Target, ribosomal-protein-S5-alanine N-acetyltransferase from Vibrio: MFKDFFNIDGKSYSISLLSVSDSKPITDYYKRNNKHLTQWEPRSNDNLEMQSNWQKYISSIIREYNLARFFSFVVKVDSKIVGIININDVKKKPHYSCNISYSSDLAYQGRGIIKSSIDIILEWMAKYQKIKYVTAYCMTNNKKSLKLLNSLNFQRIGLFKDYAIVNNEWKDFYLLKKELTQIF

Starting minibinder: MTREEALRQSDEILKRARAISEQVPDDAEYHRQFRELLREFLRKLKDSPDAGDVAFYRRLIFGFAR

Modelled complex:
């Protein structure tokens, strides 16, 4: 199991895998944040603001942890989820890579919370999941997220024009990649 | 399609992605082929009355920096 902590400005944040007890706080996270997040990803019909849906989703997610195919991490302060970081598309030979996605609470942006969380998670992926590379997909006009990825030493390796429809318009996405430092 | 069928097809997509990853060592080409595989899957889910799970299964398979 994974659990870790870090401090920013005198507050302690925790990082843990999304678990059955998180159905309420993750529902609350999306109630607070869906409006500002949907501009950066393709539209979906799922209702992330309904707790009963999360009870179903979490059981499927936990099955994926056991298969090491997907990990969903939640960042908390004072029992409140303020960030979500997902690792998906976990591949071994010949790539030894995975994909990362993330979002954060609007009120907690710009404080280094997601950067610190990703640093910790990627060290764990390198050491215990033997991952050498991480990819990310980011909409080309998402300047805040691109700045974050750059600060984490992700480099652009591709451009997918007209990759997905977001807000009724075809949008371009960058594919970015980071080589992980191996830890013994 | 039903929720159970959507879960089964998401597992099949992951198996096919594993097969592609073994055959295609170049990252950019893998991601192009994986993207097309995912688009095929999402098209099938679009007509499902239970397609509310579509974004969930999409997050299992891929996700975006936001």
């Amino acid at each position: 199991m994974f659990k870790d902590f870090f401090n920013i400005d005198g507050k302690s944040y925790s990082i843990s895998l999304l678990s059955v007890s998180d159905s309420k706080p993750i529902t609350d996270y999306y109630k607070r944040n869906n409006k500002h997040l949907t501009q950066w990803e393709p539209r979906s019909n799922d209702n992330l603001e309904m707790q009963s849906n999360w009870q179903k989703y979490i059981s499927s997610i936990i099955r994926e942890y056991n298969l090491a195919r997907f990990f969903s991490f939640v960042v908390k302060v004072d029992s409140k989820i303020v960030g979500i970081i997902n690792i998906n598309d976990v591949k071994k030979k010949p790539h030894y890579s995975c994909n990362i996605s993330y979002s954060s609470d609007l009120a907690y942006q710009g404080r280094g919370i997601i950067k610190s969380s990703i640093d910790i998670i990627l060290e764990w992926m390198a050491k215990y999941q033997k991952i050498k590379y991480v990819t990310a997909y980011c909409m080309t006009n998402n300047k805040k997220s691109l700045k974050l990825l750059n600060s984490l030493n992700f480099q652009r390796i591709g451009l997918f024009k007209d990759y997905a429809i977001v807000n009724n318009e075809w949008k371009d996405f960058y594919l970015l990649k980071k080589e992980l430092t191996q830890i013994f | 399609m039903t929720r159970e069928e959507a879960l089964r097809q998401s597992d099949e997509i992951l198996k096919r992605a594993r097969a592609i990853s073994e055959q295609v060592p170049d990252d950019a080409e893998y991601h192009r082929q994986f993207r097309e595989l995912l688009r095929e899957f999402l098209r099938k889910l679009k007509d499902s009355p239970d397609a509310g799970d579509v974004a969930f299964y999409r997050r299992l398979i891929f996700g975006f920096a936001r």

The site spanned the target's strands around Y102, Y137 and Y163, the loop from W40 to L48, and the helix carrying Y57 and I61. The binder met it mainly through its second and third helices and its C-terminal tail. All structures and binding effects described here come from computation rather than experiment.

The first variant was D11V+Y30F+A65P. D11 grazed target R69, Y30 hydrogen-bonded to target D89, and the tail residue A65 paired its backbone with target Y137. Predicted binding was greatly reduced, and no reliable pose emerged. Proline lacks an amide hydrogen and may have disrupted the tail's pairing, though it was not tested alone.

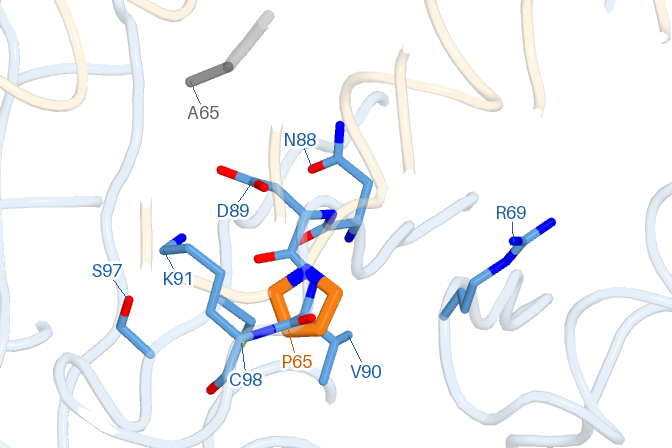
A65P overlaid on the parent's pose near target N88, D89 and K91, with the old side chain gray, the new one orange and target residues blue. In every panel, a dashed line is a polar contact in that particular model; some don't hold up in repeat predictions, and the text doesn't count them.

L60R+R66A changed a third-helix leucine resting on target I61 and F70, and the terminal arginine, which lay against target W40 and formed a salt bridge with E41. Predicted binding was sharply reduced, with no convincing placement. A charge on a hydrophobic patch and a truncated terminal side chain were both plausible causes.

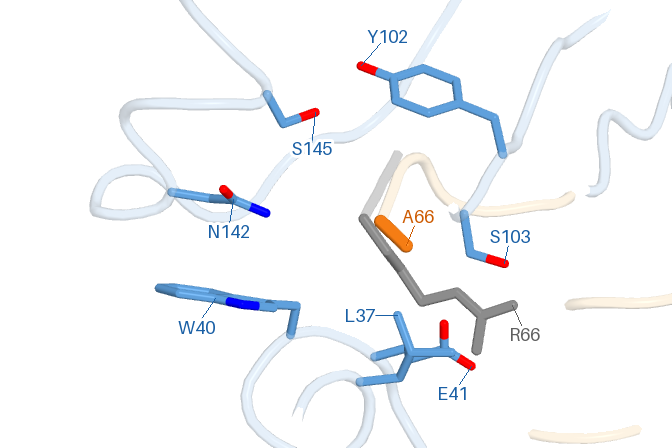
R66A with target W40, E41 and Y102.

Y30R+F64E replaced two aromatics: Y30, beside target D89, K91 and H95, and F64, nestled among target P42, Y137, Y163 and F173. Here too predicted binding was much reduced and the pose uncertain. A carboxylate probably suited that aromatic pocket poorly, although R30 may have contributed.

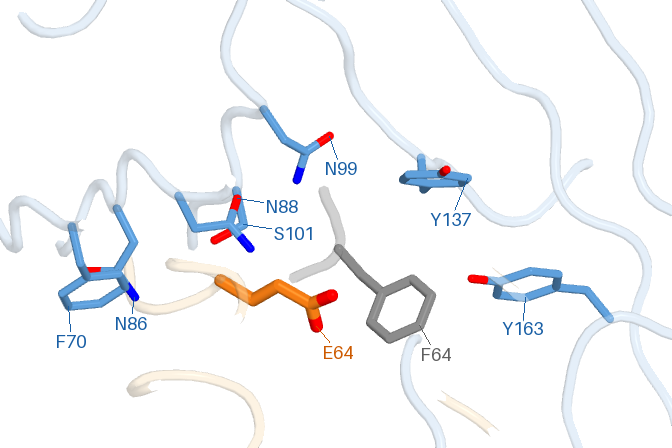
F64E overlaid on the parent's pose, with target N99, Y137 and Y163.

In V24N+F56L, the loop valine had made a backbone hydrogen bond to target H95, and the phenylalanine had leaned on target Y57 and I61. Predicted binding was reduced. Without a dependable pose, I could only suspect that leucine covered the target helix less well.

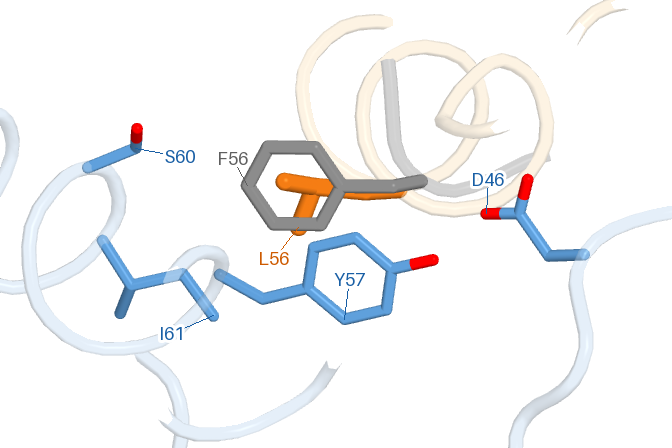
F56L with target Y57, S60 and I61.

D27E+F34K altered the second helix, where D27 formed a salt bridge with target K177 and F34 scarcely reached target D89. Predicted binding was greatly improved, and this became the parent sequence. E27 kept its bridge, K34 made a new one with D89, and binder R18 settled against target R69. Giving the carboxylate a charged partner seems the likeliest benefit, though the longer glutamate may also have helped.

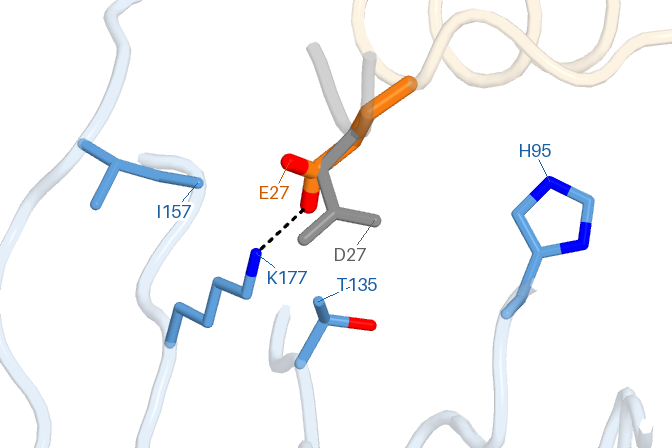
D27E with target T135, I157 and K177.

Next came P25R+R35K+R66Q. P25 brushed target H95, R35 lay on target F160 and Y163 while hydrogen-bonding to the K161 and D162 backbone, and R66 paired with target E41. The combination reduced predicted binding. R25 reached target P94, but K35 kept only Y163, and Q66 traded the salt bridge for a hydrogen bond. Lysine probably could not reproduce the guanidinium's spread of hydrogen bonds at position 35.

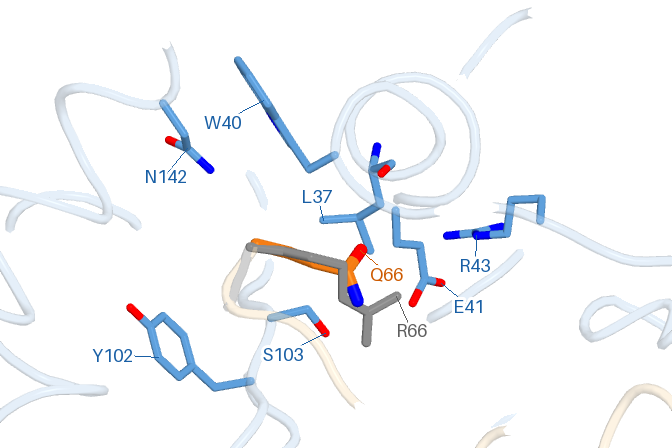
R66Q with target W40, E41 and N142.

Y30F+D53E+R58Q changed residues that all made polar contacts: Y30 with target D89 and K91, D53 with target K56, and R58 with target E41. Predicted binding was improved, and all three were carried forward. F30 still packed on D89 and K91, so the hydroxyl appeared dispensable. E53 kept its salt bridge and added target Y57, while Q58 hydrogen-bonded to target P42 and S44. Closer engagement of that loop may have outweighed the lost bridge to E41.

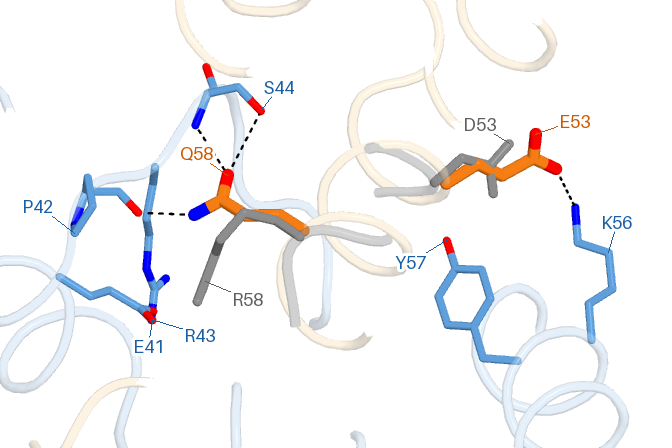
R58Q and D53E with target P42, S44, K56 and Y57.

In L45F+R66T, L45 had only skimmed target S44, whereas R66 bridged to target E41 but also sat near the like-charged R43. This pair improved predicted binding and entered the parent sequence. F45 made a backbone hydrogen bond with target N45. T66 retained W40, E41 and the Y102 backbone pairing on the target, and its own backbone reached N142. Relief of repulsion may have helped, but neither mutation was isolated.

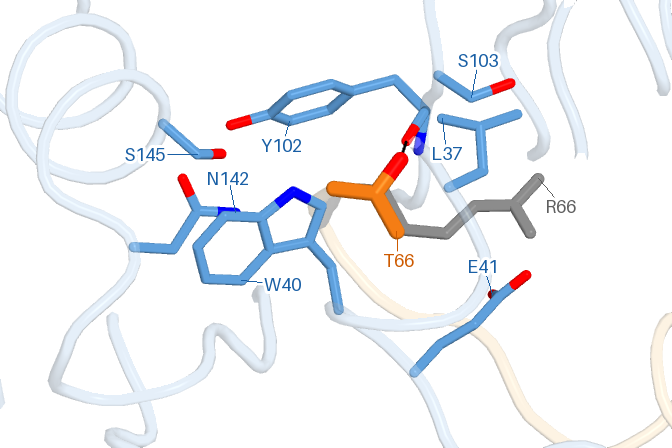
R66T with target W40, E41, Y102 and N142.

D47S+R59I+T66R involved D47, at the fringe of target N45; R59, salt-bridged to target E41 and D46; and T66, paired with target Y102. Predicted binding was heavily reduced, leaving no trustworthy pose. Since earlier parents had accommodated R66, losing the R59 bridges was a reasonable suspect, perhaps compounded by the reversion.

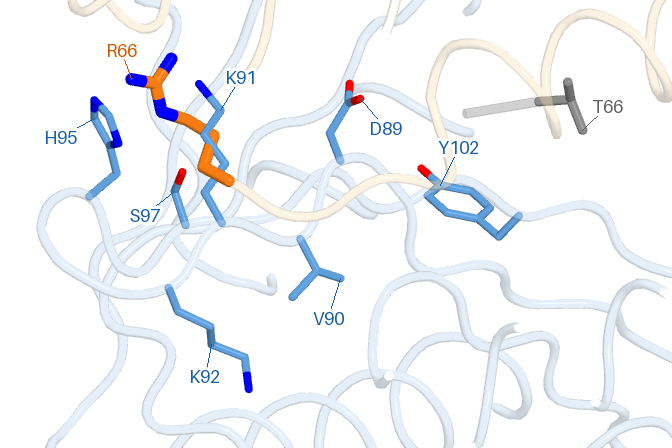
T66R overlaid on the parent's pose, with target K91, H95 and Y102.

L42Q+Q58L swapped polarity at two helical positions. L42 had rested on target P42 and S44, and Q58 had hydrogen-bonded to the same residues. The result was improved predicted binding and a new parent sequence. Q42 now bonded to the backbone of target I165, L58 packed on target R43 and S44, and binder L38 gained target A164. The exchange seemingly let each helix engage a different flank of the site.

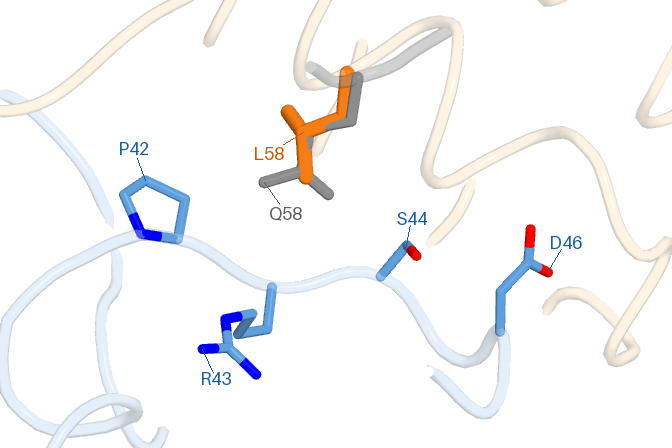
Q58L with target P42, R43 and S44.

S21Y+P25S changed a serine marginally touching target K91 and a proline whose backbone bonded to target H95. Predicted binding was strongly reduced, and the binder could not be placed reliably. Tyrosine may have crowded the interface, or serine may have loosened the loop.

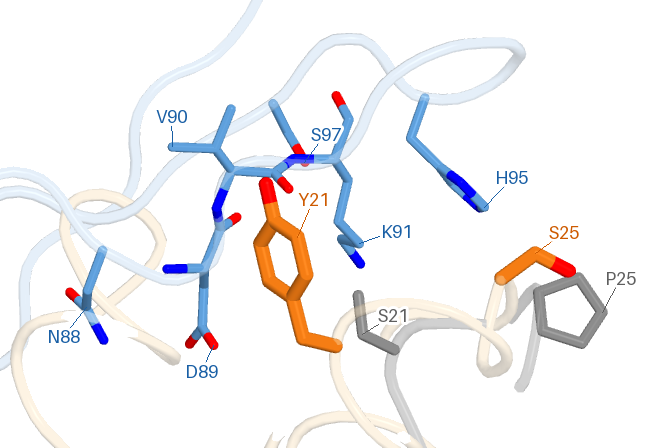
S21Y and P25S overlaid on the parent's pose, with target D89, K91 and H95.

Before E53D+T66Q, E53 hydrogen-bonded to target D46 and S60, and T66 sat against target W40 and E41. Predicted binding was greatly reduced. Yet D53 formed a salt bridge with target K56, and Q66 kept the backbone pairing while adding target L37 and S103. Binder K46 and D50 lost contacts with the target's N45–D46 stretch, but the contacts did not explain so large a drop.

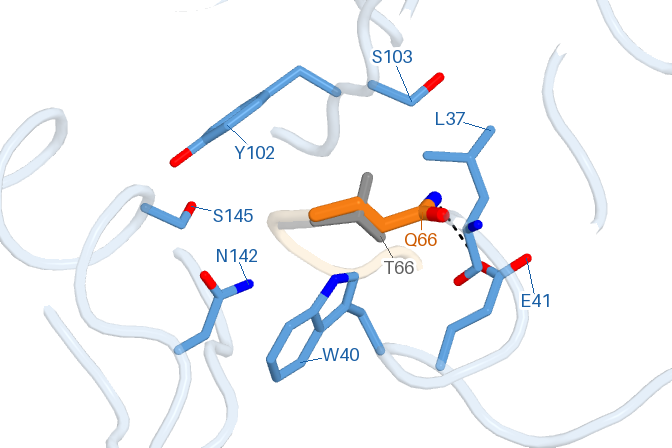
T66Q with target L37, W40, E41 and S103.

R39K+F56P altered R39, which lay on target W170 and bonded to the D162 backbone, and F56, which covered target Y57, S60 and I61. Predicted binding was reduced. K39 kept only W170, P56 kept only Y57, and binder D50 lost its hold on target D46 and N47. Both the missing hydrogen bond and proline's smaller surface could have mattered.

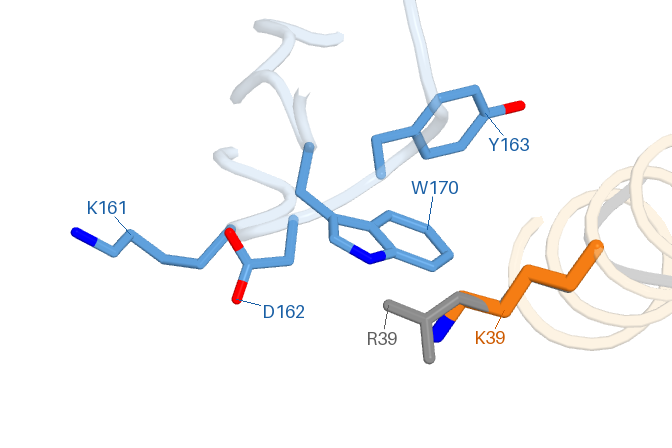
R39K with target D162, Y163 and W170.

P25V+H31K changed the proline next to target H95 and a histidine that packed on target T135, Y137 and L175 and hydrogen-bonded to Y137. Predicted binding was markedly reduced, with no credible pose. Lysine was probably a poor substitute for a compact ring on this largely nonpolar surface, though losing proline could also have been costly.

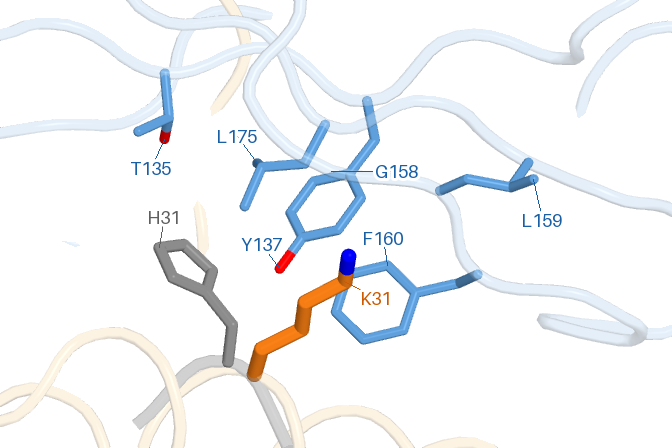
H31K overlaid on the parent's pose, with target T135, Y137 and L175.

R39Q+D50N removed two charges. R39 contacted target D162 and W170, while D50 hydrogen-bonded to target N47 and N53 despite lying near the acidic D46. This reduced predicted binding. Q39 kept arginine's partners and added the target Y163 backbone, but N50 made no stable contact, and binder E27 and H31 lost some packing. The aspartate's hydrogen bonds may have been worth more than its repulsion cost.

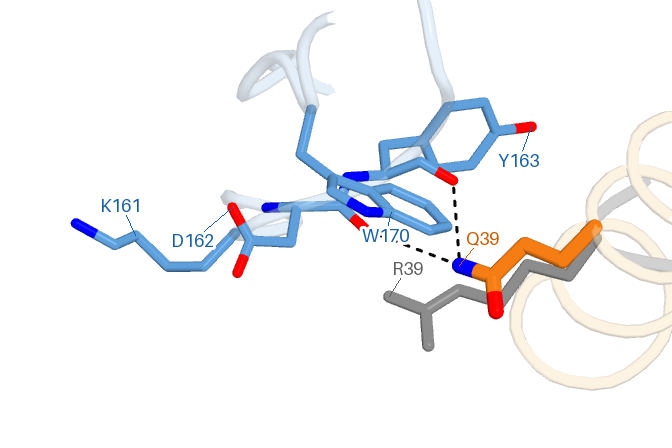
R39Q with target D162, Y163 and W170.

The best design was the parent sequence established by L42Q+Q58L, with a confidently modelled interface and greatly improved predicted binding over the start. It carried D27E+Y30F+F34K+L42Q+L45F+D53E+L58 in place of R58, together with R66T.

Its sequence: MTREEALRQSDEILKRARAISEQVPDEAEFHRQKRELLREFQRKFKDSPDAGEVAFYLRLIFGFAT

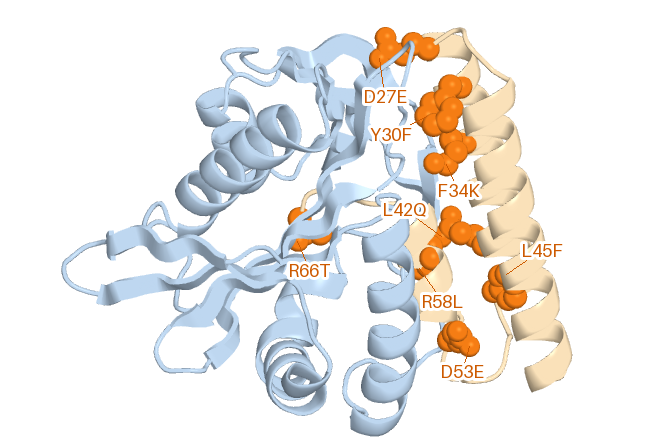
The whole final complex, with the target pale blue, the binder pale orange and side chains differing from the start as orange spheres.

Although no mutation was tested singly, the predictions favored a tail that paired its backbone with target Y102 and Y137, with F64 in the aromatic pocket, followed by A65 and a compact T66. On the second helix, they favored E27 and K34 opposite target K177 and D89, an aromatic at 30, H31 against target Y137, and R35, R39 and Q42 bonding to the target backbone from K161 to I165. On the third, they favored hydrophobic F56, L58 and L60 alongside R59, with the binder's D50 and E53 holding the preceding loop against the target. They argued against proline at 56 or 65, charges at 60 or 64, lysine at 31, 35 or 39, glutamine at 66, and replacing P25.